Client: The target is a transposase, or possibly one domain of it: MGPEQASELQRRYARRAGPIGLTVEELDFEHFPAKNGFPGIPVKAWIRFPNCAELVDGEVYAWTAKAVEVTWKDGPVTYRTWVWSSAVTRREEMMDRNLGERVKRDSNTE

The starting minibinder is: NYPYTEVFELEIKNANLISKLIDLAEELDEEAKKLDPKAKVSLYFTTIPTGNKIKAKIEIKPKNEKILEKFKKIVKKYLKKILKENQ

Modelled complex:
Amino acid sequence: MGPEQASELQRRYARRAGPIGLTVEELDFEHFPAKNGFPGIPVKAWIRFPNCAELVDGEVYAWTAKAVEVTWKDGPVTYRTWVWSSAVTRREEMMDRNLGERVKRDSNTE
Amino acid sequence: NYPYTEVFELEIKNANLISKLIDLAEELDEEAKKLDPKAKVSLYFTTIPTGNKIKAKIEIKPKNEKILEKFKKIVKKYLKKILKENQ
């Protein structure tokens, strides 16, 4: 990788700034309570930044009826950002096991 | 004792501050691993639902208290400088 490509990566990093998440009004936890789960559900998610959007590989540990909090890593950083559920798709290899276990646990505790 | 953390807020649009915090975390992780290969310095960014801020956390996980105290001093000094100069 040449100096010009390294400089471009540094400029992308600086331009991207932090991720843009859903607001308190959009999330409306009072009417759409958040649930938590483990292990995380593997997803691909579109994350908005002030000047761009990126498709990331992440995991979901928290969600509501309409939104999910996506956790992903980029270099030394772990990010956590709420996005609409329509912005995520599940990574197929783990979807059924994780979802089934989570649903069973929630039902059993009630 | 463990882990040591510093938590603060920053503006989502402050790309310079974000970049400097990432550089700091990487440099500290490399230095910490020279003293203890199992040590880790981590940086977390969580968006705050007000829509324009990020909650940042720097976390240091060394086993040794002397290493921890050394890195606490470094984090406090450099973080204070970076925040003053970029917020």
């Amino acid at each position: 990788m040449g100096p010009e490509q390294a400089s471009e990566l540094q400029r992308r990093y600086a331009r991207r700034a932090g991720p843009i998440g859903l607001t308190v009004e959009e999330l409306d936890f009072e009417h759409f309570p958040a649930k938590n789960g483990f292990p995380g559900i593997p997803v691909k998610a579109w994350i908005r930044f002030p000047n761009c959007a990126e498709l990331v590989d992440g995991e979901v540990y928290a969600w509501t009826a309409k939104a999910v909090e996506v956790t992903w890593k980029d270099g030394p950083v772990t990010y956590r950002t709420w996005v609409w559920s329509s912005a995520v798709t599940r990574r197929e290899e783990m979807m059924d096991r994780n979802l089934g276990e989570r649903v069973k646990r929630d039902s059993n505790t009630e | 004792n463990y882990p040591y953390t510093e938590v603060f807020e920053l503006e989502i649009k402050n790309a310079n501050l974000i970049s400097k915090l990432i550089d700091l975390a990487e440099e500290l992780d490399e230095e910490a691993k020279k003293l203890d290969p199992k040590a880790k310095v981590s940086l977390y960014f969580t968006t705050i639902p007000t829509g324009n801020k990020i909650k940042a956390k720097i976390e240091i996980k060394p086993k040794n208290e002397k290493i921890l105290e050394k890195f606490k001093k470094i984090v406090k000094k450099y973080l204070k400088k970076i925040l003053k100069e970029n917020q």

Consultant: All structures and effects here are computed predictions, and none is a measurement.

Client: What does the replacement D29N do to the binder?

Consultant: It ranks far worse than the starting design, our parent. D29, in the first helix, has no steady target contact, whereas N29 meets target P76. Binder I22 leaves P76 and, along with D23, engages target R16, while binder I12 loses its hold on target G18. The pose seems to shift, though the contacts don't show why removing this charge should cause that.

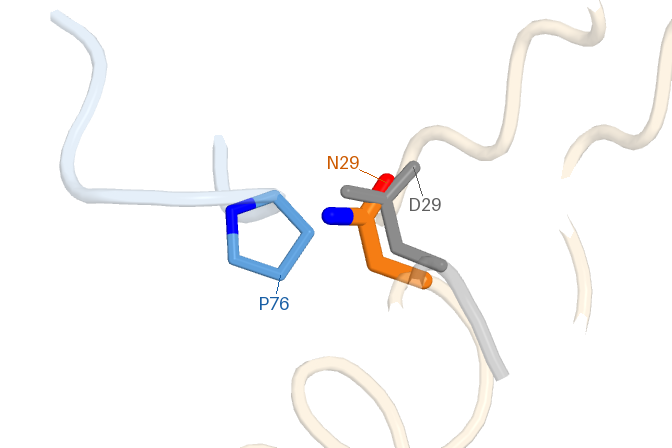
D29N near target P76, with the old binder laid onto the new pose; close-ups show the old side chain gray, the new orange and target residues blue. Only one of the repeated predictions is pictured each time, with dashes for its possible hydrogen bonds; the discussion ignores those that don't recur across predictions.

Client: How does I22L fare?

Consultant: Predicted affinity is much lower. From the first helix, I22 rests against target P76 and V77, but with leucine the binder cannot be placed reliably. Leucine is the same size and branches farther from the backbone, so this hydrophobic patch may be selective about shape.

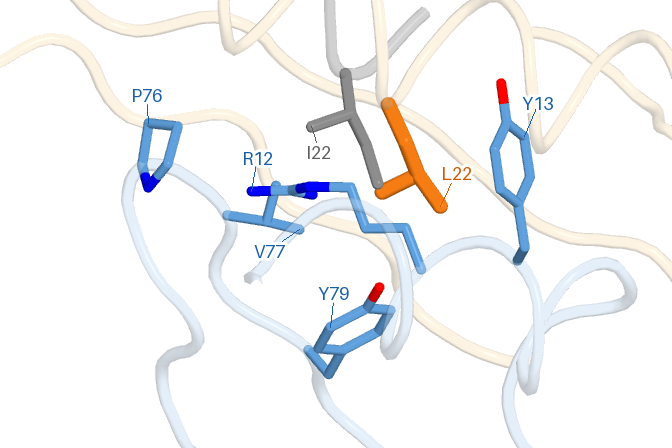
I22L with target residues including P76, V77 and Y79.

Client: And I12A?

Consultant: It ranks better and becomes the parent. Alanine keeps both interactions that isoleucine makes from this binder loop: a backbone hydrogen bond to target G18 and packing against it. Binder T47 also gains contact with target G21. The bulky side chain appears unnecessary, and trimming it may let the target's loop settle closer.

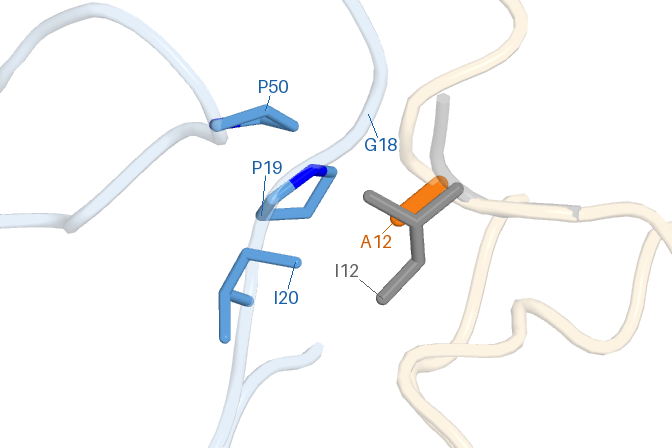
I12A beside target G18, P19, I20 and P50.

Client: What happens with N52R?

Consultant: The predicted effect is strongly negative. The binder's loop residue N52 lies against target I20, while arginine only grazes target A17 and P19. Binder S19 and D29 find new contacts, but the bond from A12 to target G18 goes, as does the packing of F45 on target V77 and T47 on target G21. A long, charged side chain may fit poorly beside this nonpolar loop.

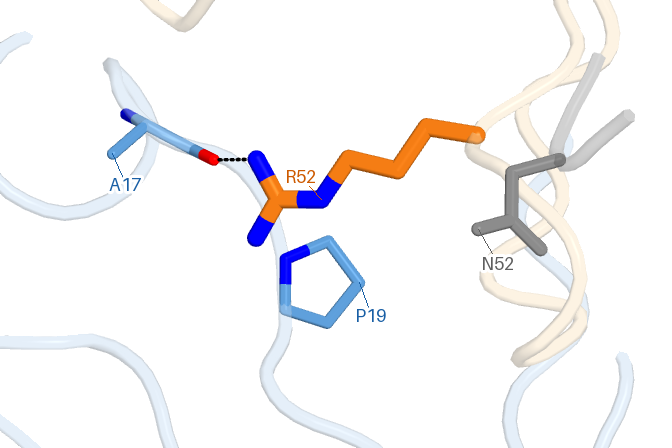
N52R near target A17 and P19, with the old binder laid onto the new pose.

Client: What about F45D?

Consultant: It is predicted to be very harmful. F45, in the binder's second strand, forms backbone hydrogen bonds with target T78 and R80, pairing the two proteins' strands, and its ring sits against target V77 and Y79. Aspartate yields no dependable placement. Burying a charge among those hydrophobic side chains is probably too costly.

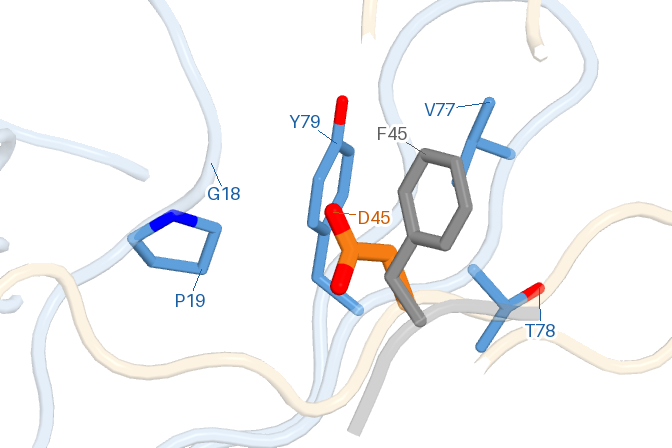
F45D near target V77, T78 and Y79, with the variant laid onto the earlier design's pose.

Client: How does I22L do with A12 in place?

Consultant: Again it ranks far worse. This time the complex can be read: L22 keeps the contact with target V77 but lacks isoleucine's contact with P76, and binder E26 loses P76 too. That supports the idea that isoleucine's shape helps seat the helix here.

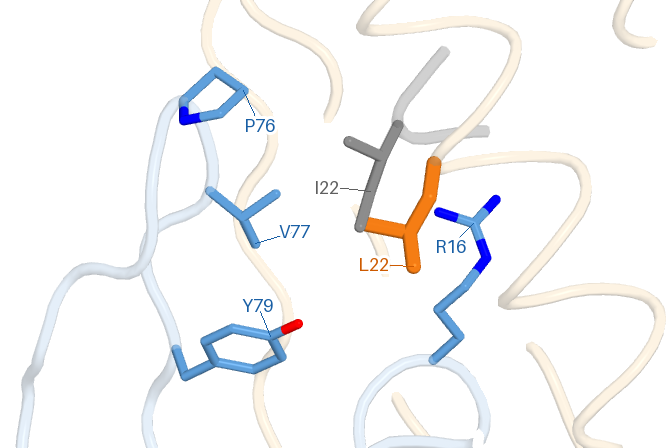
I22L with target R16, P76, V77 and Y79.

Client: What does T47D bring?

Consultant: The variant is predicted to bind much more weakly. T47, in the second strand, touches target P19, G21 and T81 and hydrogen-bonds to the backbone of R80. Aspartate retains the backbone pairing and the T81 contact but loses the rest. Binder A12 and I54 lose interactions with target G18, although the helix gains target R16. This spot seems to suit a compact, uncharged residue.

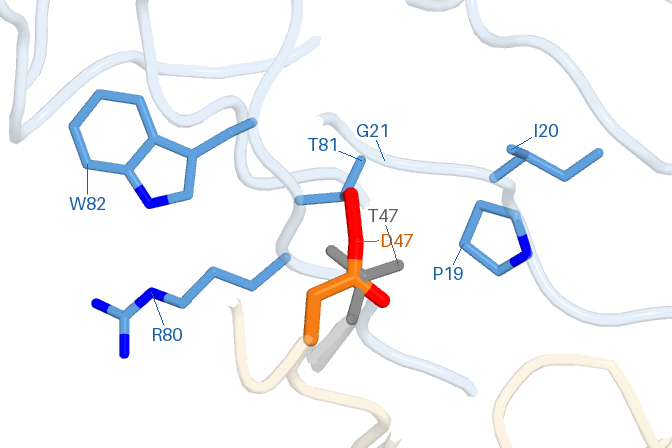
T47D among target P19, G21, R80 and T81.

Client: And T47L at the same position?

Consultant: It also ranks far worse, and the binder's position becomes uncertain. Leucine is uncharged, but it is larger than threonine and has no hydroxyl. Taken with aspartate, this suggests that the space between the target's loop and strand favors threonine's particular combination of small size, a methyl group and hydrogen bonding.

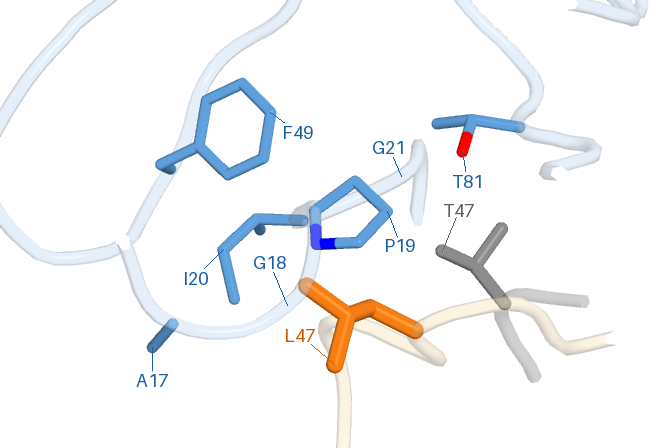
T47L near target P19, G21 and T81, with the variant laid onto the earlier design's pose.

Client: How does F45R turn out?

Consultant: Predicted affinity falls sharply. Where phenylalanine nestles against target V77 and Y79, arginine leaves no trustworthy arrangement to inspect. Both a negative and a positive residue have now fared badly, so the likely trouble is putting charge of either sign on this hydrophobic surface.

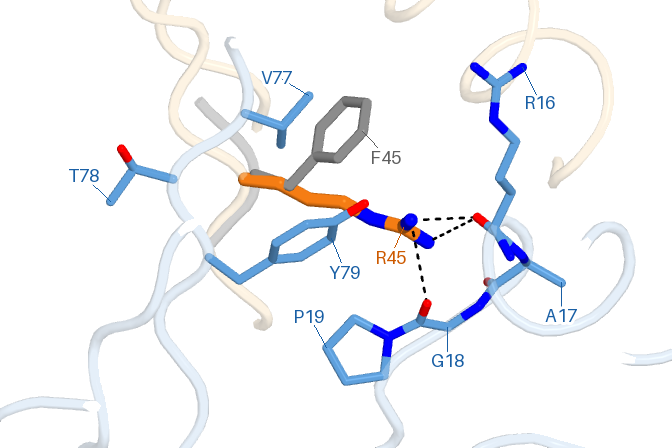
F45R with target residues including R16, V77 and Y79.

Client: What about F45L?

Consultant: It is predicted to bind more tightly and becomes the parent. Leucine preserves the contacts with target V77 and Y79 and the backbone bonds to T78 and R80. On the binder's helix, I22 now touches target R16, and D23 and E26 form salt bridges with it. In exchange, A12 loses its bond to target G18, and T47 loses target G21 and a hydrogen bond to R80. A smaller hydrophobic residue may let the helix settle toward R16.

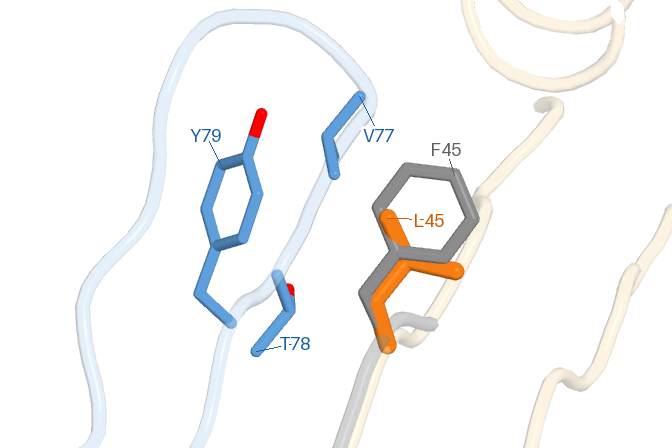
F45L beside target V77, T78 and Y79.

Client: What does T46I do?

Consultant: It is predicted to be harmless, without a gain, so T46 stays. Both residues lie against target R80, and both branch near the backbone, which suits a strand. Nearby contacts trade off: binder T47 regains its bond to R80 but loses target P19 and a bond to T81, while binder P49 reaches target W82.

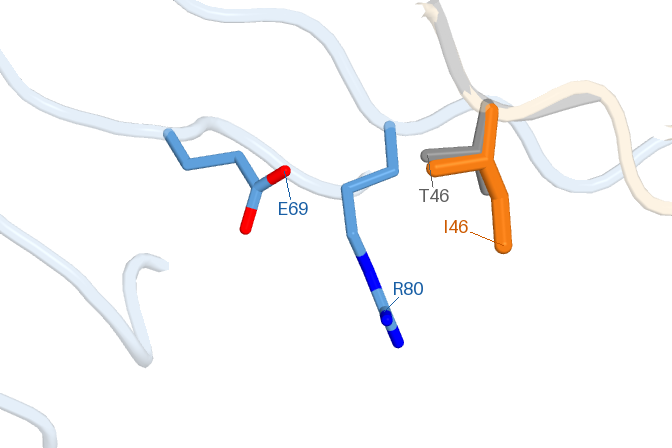
T46I near target E69 and R80.

Client: And L43I?

Consultant: It ranks worse. In the second strand, either residue forms backbone hydrogen bonds with target P76 and T78 and touches V77. The unchanged contacts don't explain the drop, though a subtle difference in fit is possible.

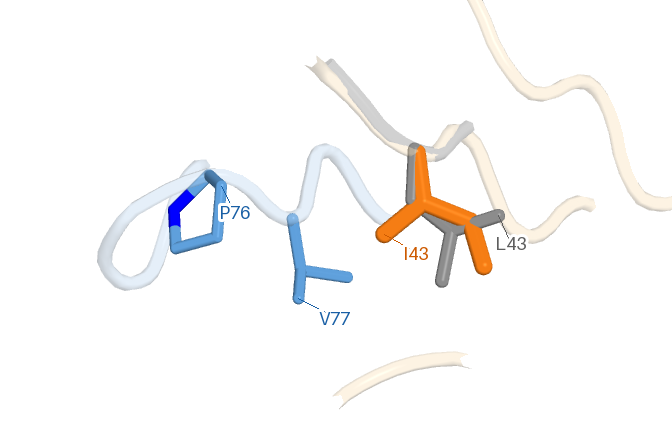
L43I beside target P76 and V77.

Client: How does D29N fare on the current parent?

Consultant: Predicted affinity is about the same, and D29 stays. Aspartate already touches target P76 in this parent, and asparagine does likewise. The charge seems dispensable here, so the large penalty in the first step apparently depends on the surrounding sequence or pose.

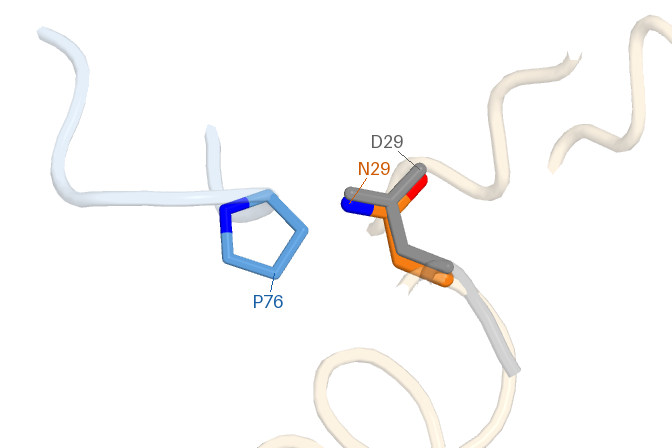
D29N beside target P76.

Client: What comes of S19P?

Consultant: The predicted effect is strongly negative. Binder S19, in the first helix, lies against target R16. Proline keeps that contact and adds a backbone hydrogen bond to R16 and contact with target A17. However, binder A15, T47 and P49 lose target A17, P19 and T23, respectively, although P49 gains W82. Proline lacks the amide hydrogen a helix normally uses, so it may distort the helix.

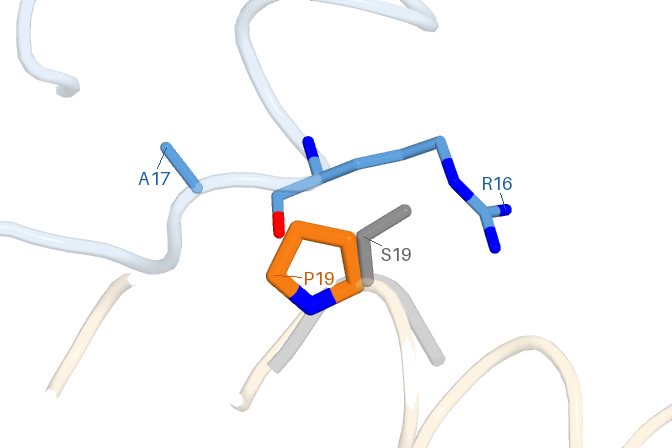
S19P beside target R16 and A17.

Client: What about Y44V?

Consultant: It ranks about level with the parent, which keeps Y44. Tyrosine and valine both meet target T78 from the binder's second strand. The aromatic ring appears optional, at least when a strand-friendly residue takes its place.

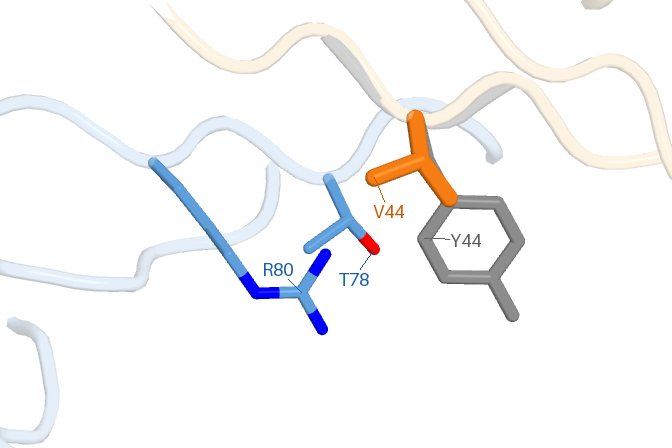
Y44V near target T78 and R80.

Client: And K63D?

Consultant: The predicted effect is neutral, and the replacement is not carried forward. Neither residue in this binder loop has a steady target contact, which probably explains why reversing the charge matters so little.

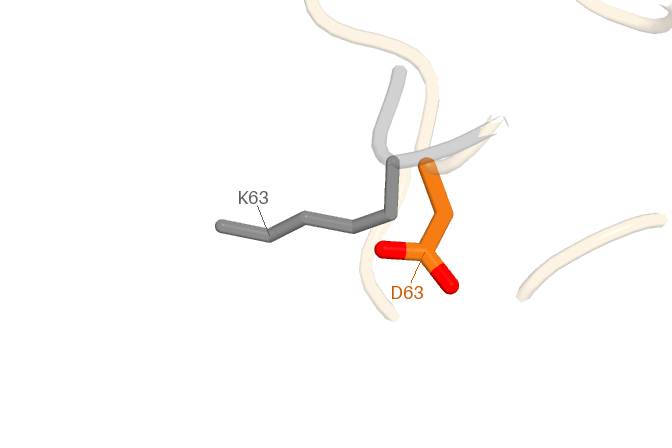
K63D, with no target residue close enough to be drawn.

Client: What does A15K do?

Consultant: It is predicted to be harmless but no improvement, so A15 remains. Lysine touches target A17 from the first helix, as alanine does, and its charged tip may point into solvent. Binder P49 gains target W82, while binder I18 and T47 lose target G18 and P19, with little net effect.

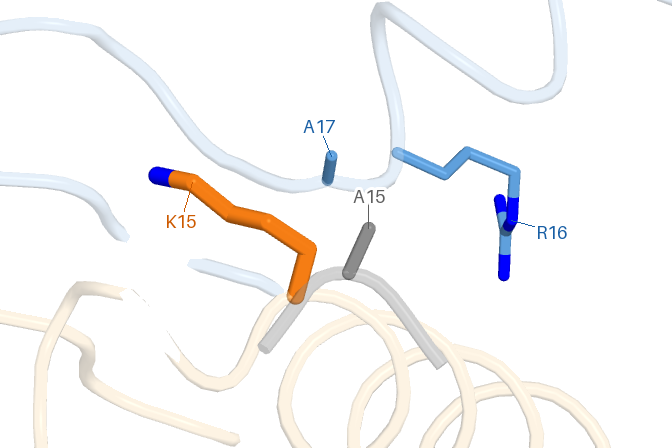
A15K near target R16 and A17.

Client: How does L43N fare?

Consultant: It is predicted to bind far more weakly. Asparagine still touches target V77 and bonds to T78, but leucine's backbone bond to P76 is gone. Binder Y44 gains target R80, yet binder I22 loses V77, A15 loses target A17, and T47 loses its bond to target T81. A polar amide probably suits this hydrophobic patch poorly. Given the isoleucine result, shape seems to matter too.

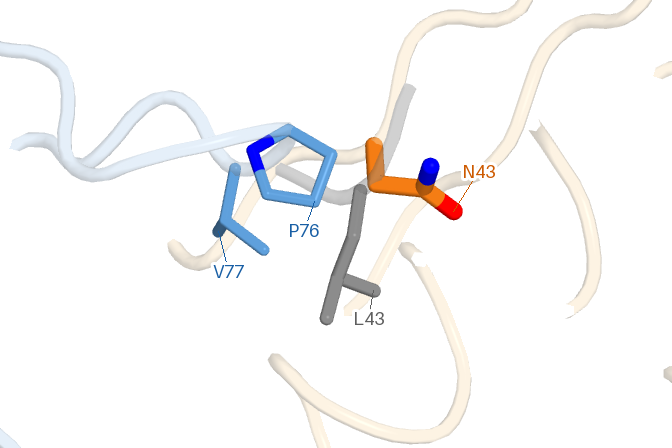
L43N beside target P76 and V77.

Client: And S19H?

Consultant: It ranks worse. Histidine keeps serine's contact with target R16 and adds a hydrogen bond, but binder I22 loses R16 and E26 loses its salt bridge there. New contacts elsewhere, including the restored bond from A12 to target G18, do not make up for the replacement. The ring may disturb how R16 lies on the helix. As with proline, an extra hydrogen bond brings no predicted benefit.

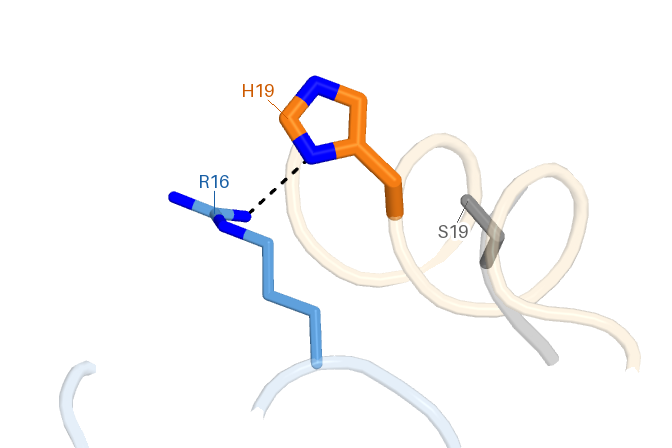
S19H beside target R16.

Client: Which design is best overall?

Consultant: The one carrying I12A+F45L, which ranks far better than the start and has a confidently predicted interface: NYPYTEVFELEAKNANLISKLIDLAEELDEEAKKLDPKAKVSLYLTTIPTGNKIKAKIEIKPKNEKILEKFKKIVKKYLKKILKENQ

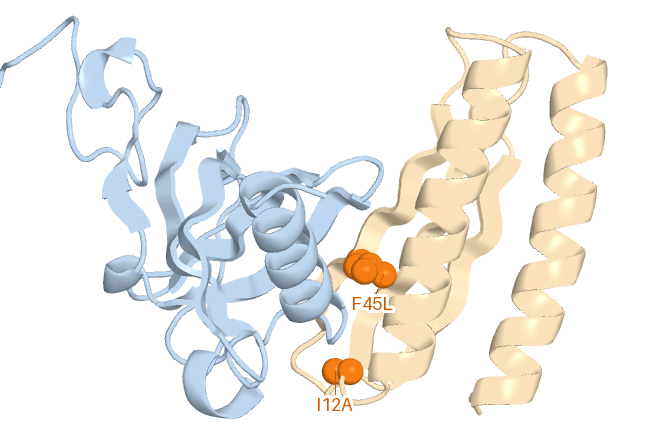
The whole final complex, with the target pale blue, the binder pale orange and the side chains that differ from the start as orange spheres.

Client: What does this target want from a binder?

Consultant: The predictions favor a strand, binder positions 43 to 47, paired with the target backbone from P76 to R80. Around target V77 they favor hydrophobic side chains of particular shapes: leucine at binder positions 43 and 45, and isoleucine at 22. Threonine suits position 47, beside target P19 and T81, and binder P49 extends the interface to target T23, V24 and L27.

Along the binder's helix, the favored design has a small serine at 19 and acidic D23 and E26 meeting target R16, although those acids are never varied here. In the binder's loops, alanine is preferred to isoleucine at 12, and asparagine to arginine at 52. Positions 15, 44, 46 and 63 tolerate the replacements tried, while tolerance at 29 depends on the parent.

The predictions argue against charge at 45, aspartate or leucine at 47, asparagine at 43, and proline or histidine at 19. They also warn against treating leucine and isoleucine as interchangeable at 22 and 43.